Engineer: A phenylalanine juts from a helix of our target, an EndoU domain-containing protein from Azospirillum agricola, and shares the site with a tryptophan and several loops. The design facing it is a 64-residue minibinder.

Target sequence: MPLASGTSVRDGTATPLPADIASFFRGIPLTPALGHHIQHAEVRGEGNRLVGFHHAPNGVVPRDITTVSREAPDRNGVYRIVYTHASAPGAGSKGTTMFPDRMSHQEIMNAVRHALDNPTHWNGTSYFEGPSGHGFTIGGHIRDGVIGTAFPISETPFKT

Starting binder: MSYLSKYSDKELQEFLKQAVLLLRRQEKSGDSDPEAIRQTRRLIRKLRRYMRENGIPIPPEYAQ

Structure prediction before any mutation:
């Protein structure tokens, strides 16, 4: 007897999205703006709001960013930080979830493509989720027909 | 029974908006896969048909 029944069961909630929705996500291009949003904090609201910054390649944080706190990475290398930005003193501190430091920019963009090609959740508006192909889930938002942001979600915290 | 029936009017209006915006980007790009464009057009037609058949208002800017 074949034991292939565990593929959708191992996720517990991962039901294939309808073909039209899957095709819609497959057709969404990745843009340089998304890459910039992942790698840099972006100042909005006339300096009163910070968005973005989900990756510190090899642990290197931009000079403009001060890390206020950092949670230990989970078993997949995903972690949360709280940071401030020198160019946005009015924004205060911001929490963000970080892709593993050891992933390259291209690996992160490939992981976002993988999630868009295999979506597992969509709220009917902007928010989607899909697997990264690296053991963690990627969440993100569609804006203006492209991906406006993408970030990792921890599925299972490690004890360290 | 359509999978679209699980979404509210506002959710369908947003889905149509995002699909139309995607199509506009695909048509402006010289590099877009023609099959991707056809699939997006098909989705938009299905959404418009469903919304009209169910009395769901279609914003004029996305009606055609």
């Amino acid at each position: 007897m074949p034991l292939a029944s565990g593929t959708s069961v191992r996720d517990g909630t991962a039901t294939p999205l309808p073909a039209d929705i899957a095709s819609f996500f497959r057709g969404i291009p990745l843009t340089p703006a998304l890459g910039h949003h992942i790698q840099h904090a972006e100042v909005r609201g006339e300096g009163n709001r910070l968005v973005g910054f989900h990756h510190a390649p090899n642990g290197v944080v931009p000079r403009d960013i001060t890390t206020v706190s950092r949670e230990a990475p989970d078993r997949n290398g995903v972690y949360r930080i709280v940071y401030t930005h020198a160019s946005a003193p009015g924004a205060g501190s911001k929490g963000t979830t970080m892709f593993p430091d050891r992933m390259s920019h291209q690996e992160i963009m490939n992981a976002v493509r993988h999630a868009l090609d295999n979506p597992t959740h969509w709220n009917g508006t902007s928010y989607f989720e899909g697997p990264s192909g690296h053991g963690f889930t990627i969440g993100g938002h569609i804006r203006d027909g492209v991906i406006g942001t993408a970030f990792p979600i921890s599925e299972t915290p490690f004890k360290t | 029974m359509s999978y679209l029936s699980k979404y509210s009017d506002k959710e369908l209006q947003e889905f149509l908006k995002q699909a139309v915006l995607l199509l506009r980007r695909q048509e402006k790009s010289g590099d877009s896969d023609p099959e991707a464009i056809r699939q997006t057009r098909r989705l938009i037609r299905k959404l418009r048909r469903y919304m009209r058949e169910n009395g769901i208002p279609i914003p004029p800017e996305y009606a055609q």

How do we judge a change?

Analyst: Each change is compared with the baseline, the best design so far. Its effect is inferred from a model's assessment of the interface, so structures and outcomes alike are computed, not measured.

Engineer: The first trial is E14K. The binder's E14, on helix 1, rests against target T125. What does reversing its charge do?

Analyst: Predicted binding is about the same, so E14 stays. The lysine still touches T125. Binder Q26 gains a hydrogen bond to the backbone of target G27, while binder Q18 and R25 lose theirs to the backbone of target D144.

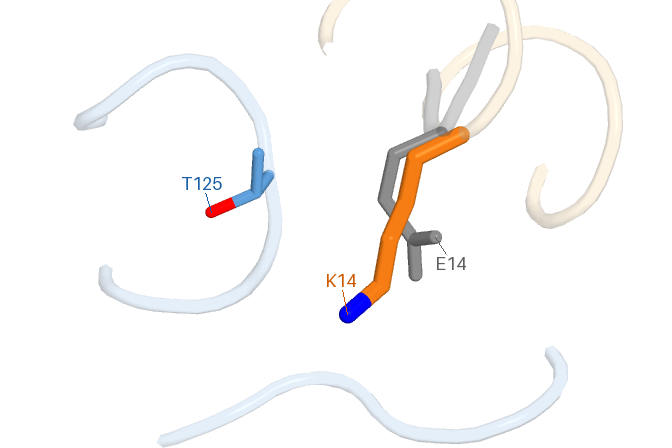
E14K beside target T125, with the old side chain in gray, the new one in orange and the target in blue. Here and below, any dashes link polar atoms that lie close in one sampled model; a bond that most other predictions lack is treated as absent in the text.

Engineer: On helix 2, the binder's L43 lies against that phenylalanine, target F24. What about L43E?

Analyst: It is predicted to bind more weakly, and the model cannot place it reliably. A charged carboxylate is probably a poor substitute for leucine against a nonpolar ring.

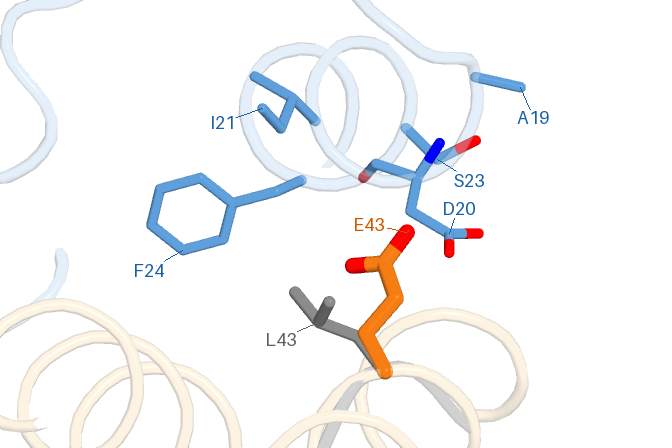
L43E laid onto the baseline pose, near target A19, D20, I21, S23 and F24.

Engineer: Y3, in a binder loop, touches target P18 and I21 and hydrogen-bonds to D20. How does Y3L fare?

Analyst: The change is computed to be unfavorable. Its pose is uncertain, but leucine has neither the ring nor the hydroxyl of tyrosine, and either loss could matter.

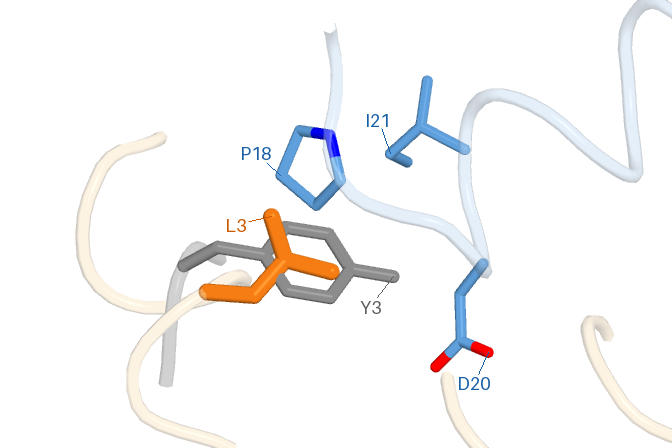
Y3L with target P18, D20 and I21.

Engineer: L43Y puts an aromatic ring where the binder's leucine meets target F24. What happens?

Analyst: That gives a poorer predicted binder, with no dependable placement. Aromatic rings can pack well together, but tyrosine's bulk and polar tip may not suit this space. L43 stays.

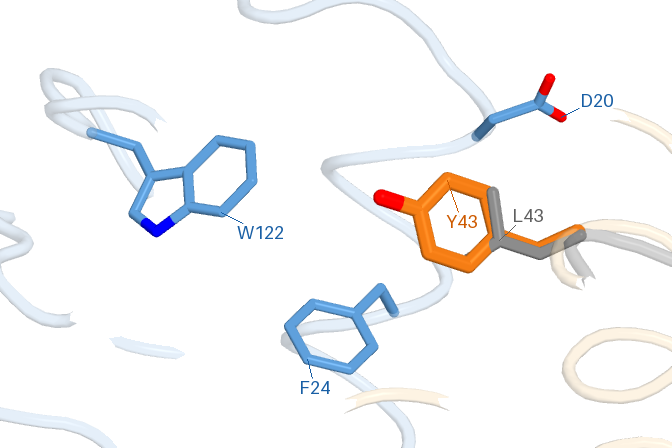
L43Y overlaid on the baseline pose, with target D20, F24 and W122.

Engineer: The binder's F15, on helix 1, contacts target I21, F24 and W122. What does F15M do?

Analyst: It is predicted to bind more tightly and becomes the baseline. M15 keeps target W122 and reaches G124, giving up I21 and F24. Binder E11 shifts from target T125 to N123, binder E14 picks up target G124, and binder Q39 meets target S23. The binder's Q18 and R25 lose their hydrogen bonds to the backbone of target D144. A flexible, nonpolar side chain may let the helix settle differently against the target.

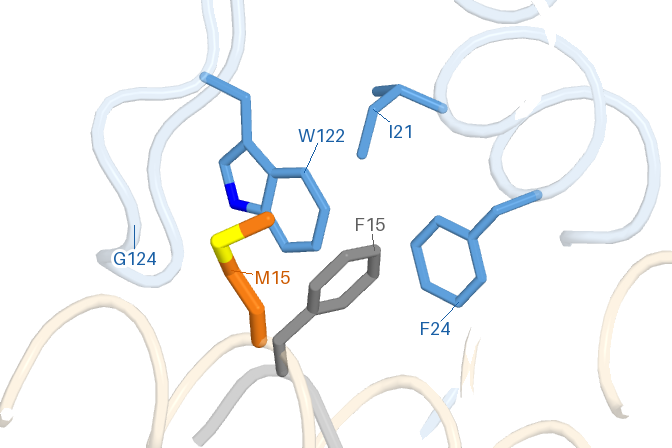
F15M among target I21, F24, W122 and G124.

Engineer: In this baseline, binder Y3 lies against target P18, D20 and I21, still hydrogen-bonded to D20. And Y3W?

Analyst: Binding is predicted to be weaker, and the arrangement is unresolved. Tryptophan is aromatic and can donate a hydrogen bond, but its size and donor position probably match this patch less well.

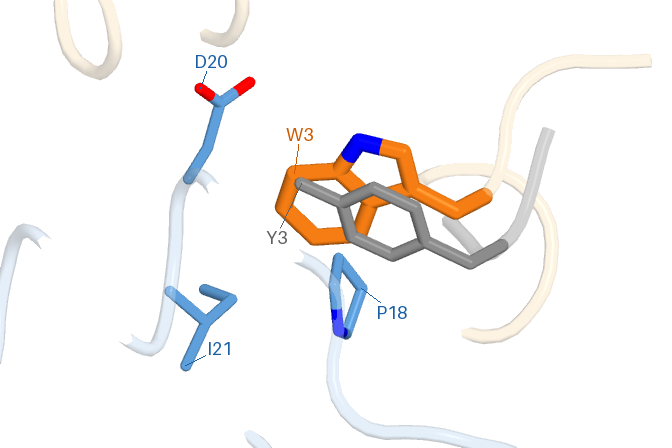
Y3W beside target P18, D20 and I21.

Engineer: Q18, on the binder's helix 1, touches target I142. What comes of Q18D?

Analyst: It is a far poorer predicted binder, without a trustworthy pose. Aspartate is shorter and cannot donate hydrogen bonds as glutamine does. It would also bring negative charge near target D144, which may add to the cost.

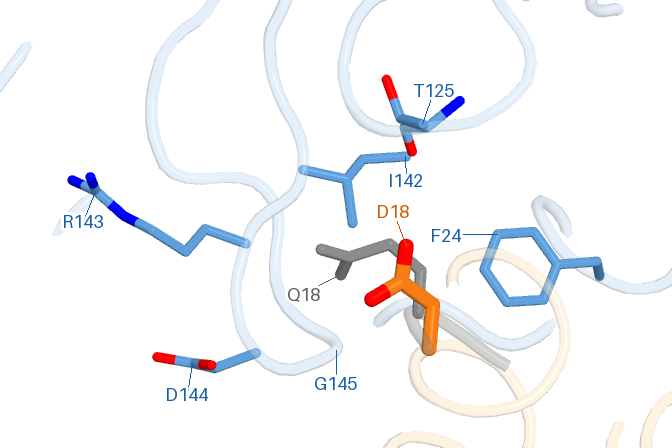
Q18D with target F24, T125, I142, R143, D144 and G145.

Engineer: The binder's M15 sits against target W122 and G124. How does M15Q compare?

Analyst: It is computed to be strongly unfavorable, and no clear binding arrangement emerges. Glutamine has about the reach of methionine, which suggests that the trouble is its polar amide in a nonpolar contact.

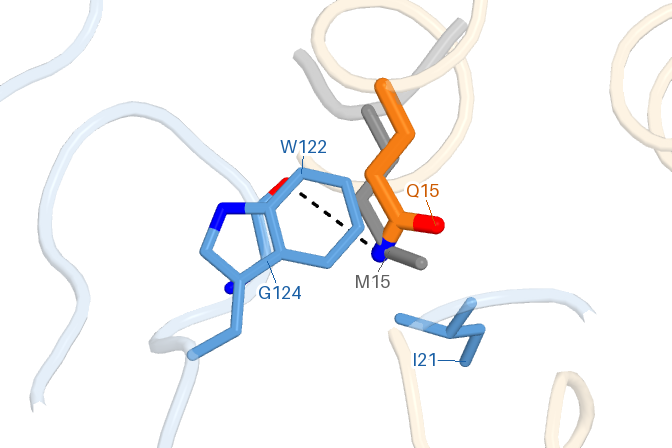
M15Q near target I21, W122 and G124.

Engineer: And M15W, at that same contact with target W122 and G124?

Analyst: This variant is predicted to bind more weakly. Its contacts cannot be read with confidence, though a large, rigid ring system may be hard to accommodate where methionine can bend.

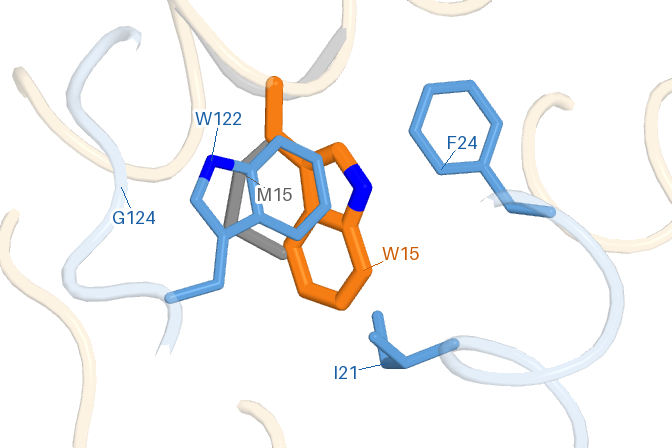
M15W laid onto the baseline pose, with target I21, F24, W122 and G124.

Engineer: Binder E14 now touches target G124 and T125. What is the result of E14H?

Analyst: It is a better predicted binder, so H14 joins M15 in the baseline. The histidine keeps both contacts, adds target S126 and hydrogen-bonds to the backbone of T125. Binder Q18 also regains its bond to the backbone of target D144. Since lysine here makes little difference in the starting design, the gain probably reflects histidine's shape and hydrogen bonding more than the removal of negative charge.

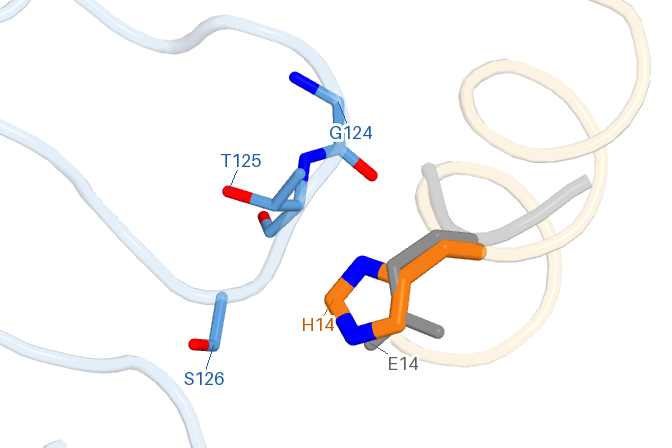
E14H alongside target G124, T125 and S126.

Engineer: One helical turn away, binder E11 rests on target N123 and G124. What about E11L?

Analyst: It is predicted to bind much more weakly. Leucine touches target W122, N123 and T125, but binder Y7 loses its contacts with target N123 and G124. The leucine may be making its own contacts at the expense of a neighbor's fit.

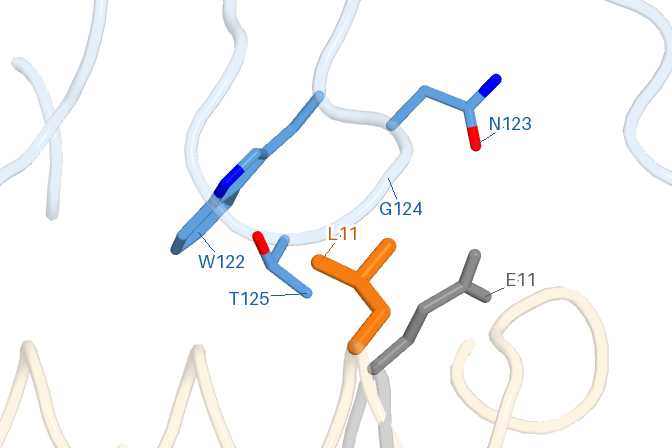
E11L with target W122, N123, G124 and T125.

Engineer: E11K reverses the charge of that binder glutamate next to target N123 and G124. How does it do?

Analyst: The change is computed to be highly unfavorable, leaving the pose in doubt. Both replacements remove the carboxylate, so it may matter beside this loop, but the contacts do not show why.

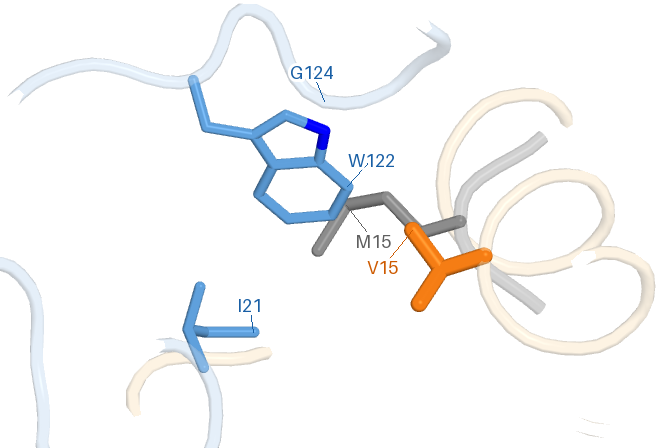
M15V near target I21, W122 and G124.

Engineer: What does E11K leave as the baseline, and how does M15V, which precedes it and replaces the binder methionine against target W122 and G124, compare with that same baseline?

Analyst: M15V is a much poorer predicted binder, with no settled placement. Valine is short and branches close to the backbone, so it may both fall short of the target and suit the helix less well. Neither M15V nor E11K is kept, and the baseline still carries E14H/F15M.

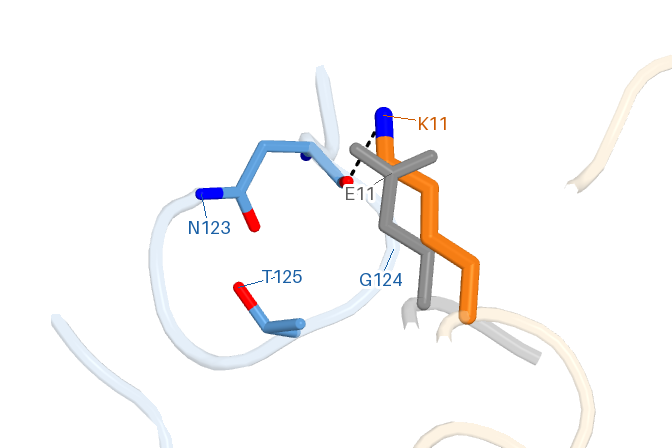
E11K beside target N123, G124 and T125.

Engineer: Y3H replaces the binder tyrosine that touches target P18, D20 and I21 and hydrogen-bonds to D20. What follows?

Analyst: Predicted binding is far weaker, and the model is unsure where the binder sits. Histidine may be too short to cover the nonpolar pair while reaching D20. Together with leucine and tryptophan, it suggests that tyrosine's particular spacing of ring and hydroxyl matters.

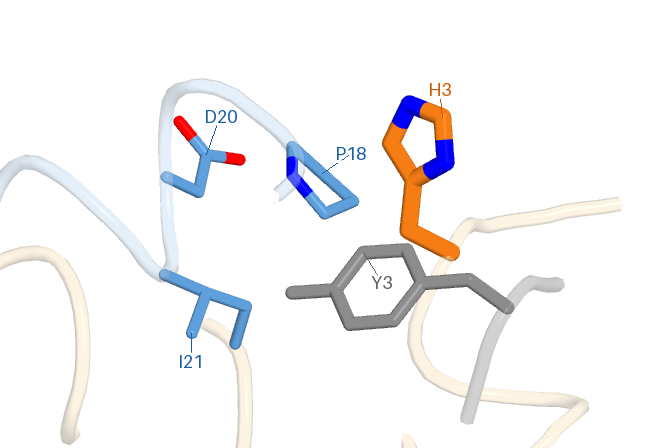
Y3H near target P18, D20 and I21.

Engineer: What if the binder's M15, against target W122 and G124, becomes isoleucine in M15I?

Analyst: That is computed to be very unfavorable, with no reliable contacts to inspect. Nonpolar character alone seems insufficient. Isoleucine branches early, like valine, and probably cannot follow the path of methionine's slender chain.

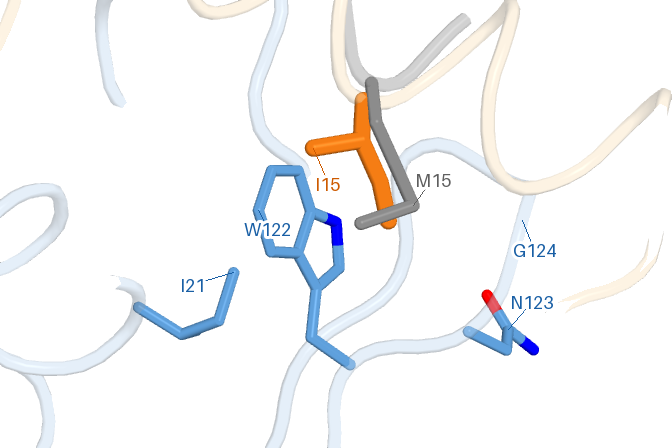
M15I with target I21, W122, N123 and G124.

Engineer: On helix 2, binder Q39 touches target S23. What does shortening it with Q39N do?

Analyst: The design is predicted to bind much more tightly, and N39 enters the baseline. It still touches S23, while binder T40 now meets target F24. Binder Y3 loses its packing against target D20 but keeps the hydrogen bond. The shorter amide may let helix 2 sit closer, although these modest shifts do not fully explain so large a gain.

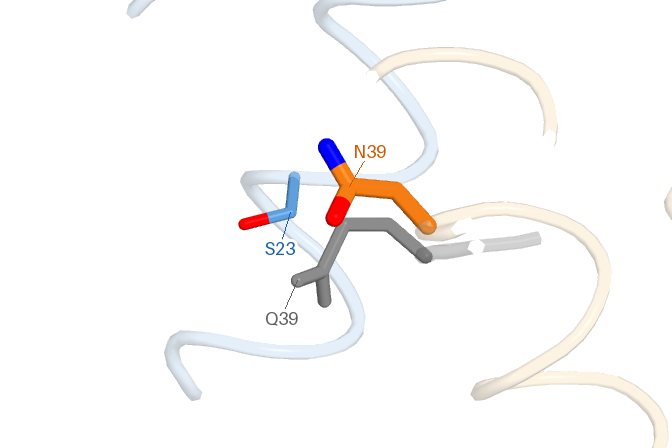
Q39N beside target S23.

Engineer: With binder T40 now against target F24, how does T40M fare?

Analyst: It makes a far poorer predicted binder, whose position on the target is unclear. If the helices lie close together here, there may be no room for the longer side chain.

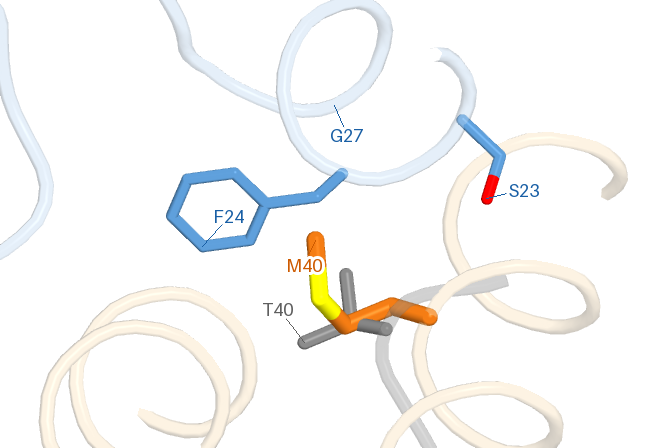
T40M with target S23, F24 and G27.

Engineer: T40I keeps threonine's branching at that contact with target F24 but drops the hydroxyl. What is the outcome?

Analyst: It is predicted to bind much more weakly, so T40 stays. I40 makes no consistent contact with the target, while binder Y3 packs against target D20 again. Methionine and isoleucine are both larger and less polar than threonine, so its small size, its hydroxyl or both may count.

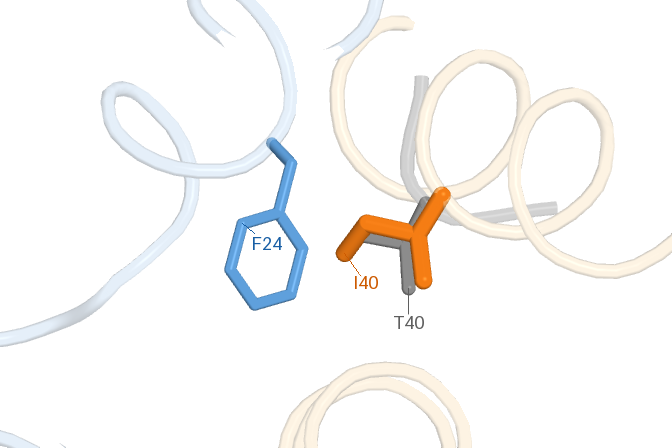
T40I beside target F24.

Engineer: Which design comes out best overall?

Analyst: The one carrying E14H/F15M/Q39N. It is a far better predicted binder than the start, and its interface is modelled with confidence.

Final binder: MSYLSKYSDKELQHMLKQAVLLLRRQEKSGDSDPEAIRNTRRLIRKLRRYMRENGIPIPPEYAQ

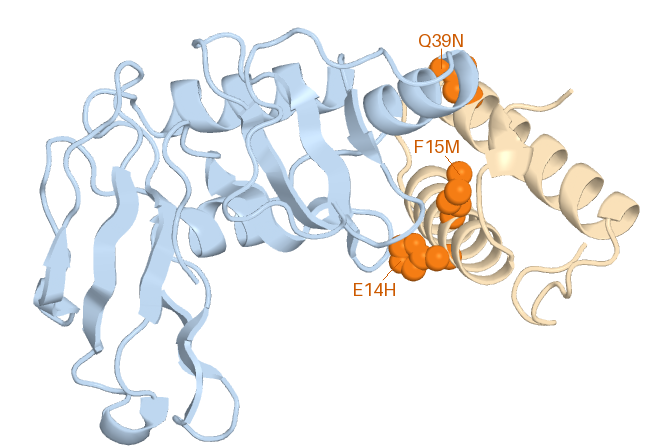
The whole final complex, with the target in pale blue, the binder in pale orange and the side chains of E14H/F15M/Q39N as orange spheres.

Engineer: So what does this target want from a binder?

Analyst: The predictions favor small or aliphatic side chains around target F24, supplied by binder A19, L22, T40 and L43, with the short amide of binder N39 against target S23. At target W122 and G124, they favor a flexible, unbranched, nonpolar methionine at binder position 15.

Much of the rest is hydrogen bonding to the target's backbone: binder Y7 to W122, H14 to T125, Q18 to D144 and G145, and R25 to D144. Target D20 takes a hydrogen bond from binder Y3 and forms a salt bridge with binder K46. The roles of binder Y7, A19, L22, R25 and K46 rest on modelled contacts alone, since no trial changes them.

On the binder, the predictions favor keeping Y3, E11 and Q18. They argue against glutamate or tyrosine at 43, larger nonpolar residues at 40, and polar, early-branching or bulky aromatic side chains at 15.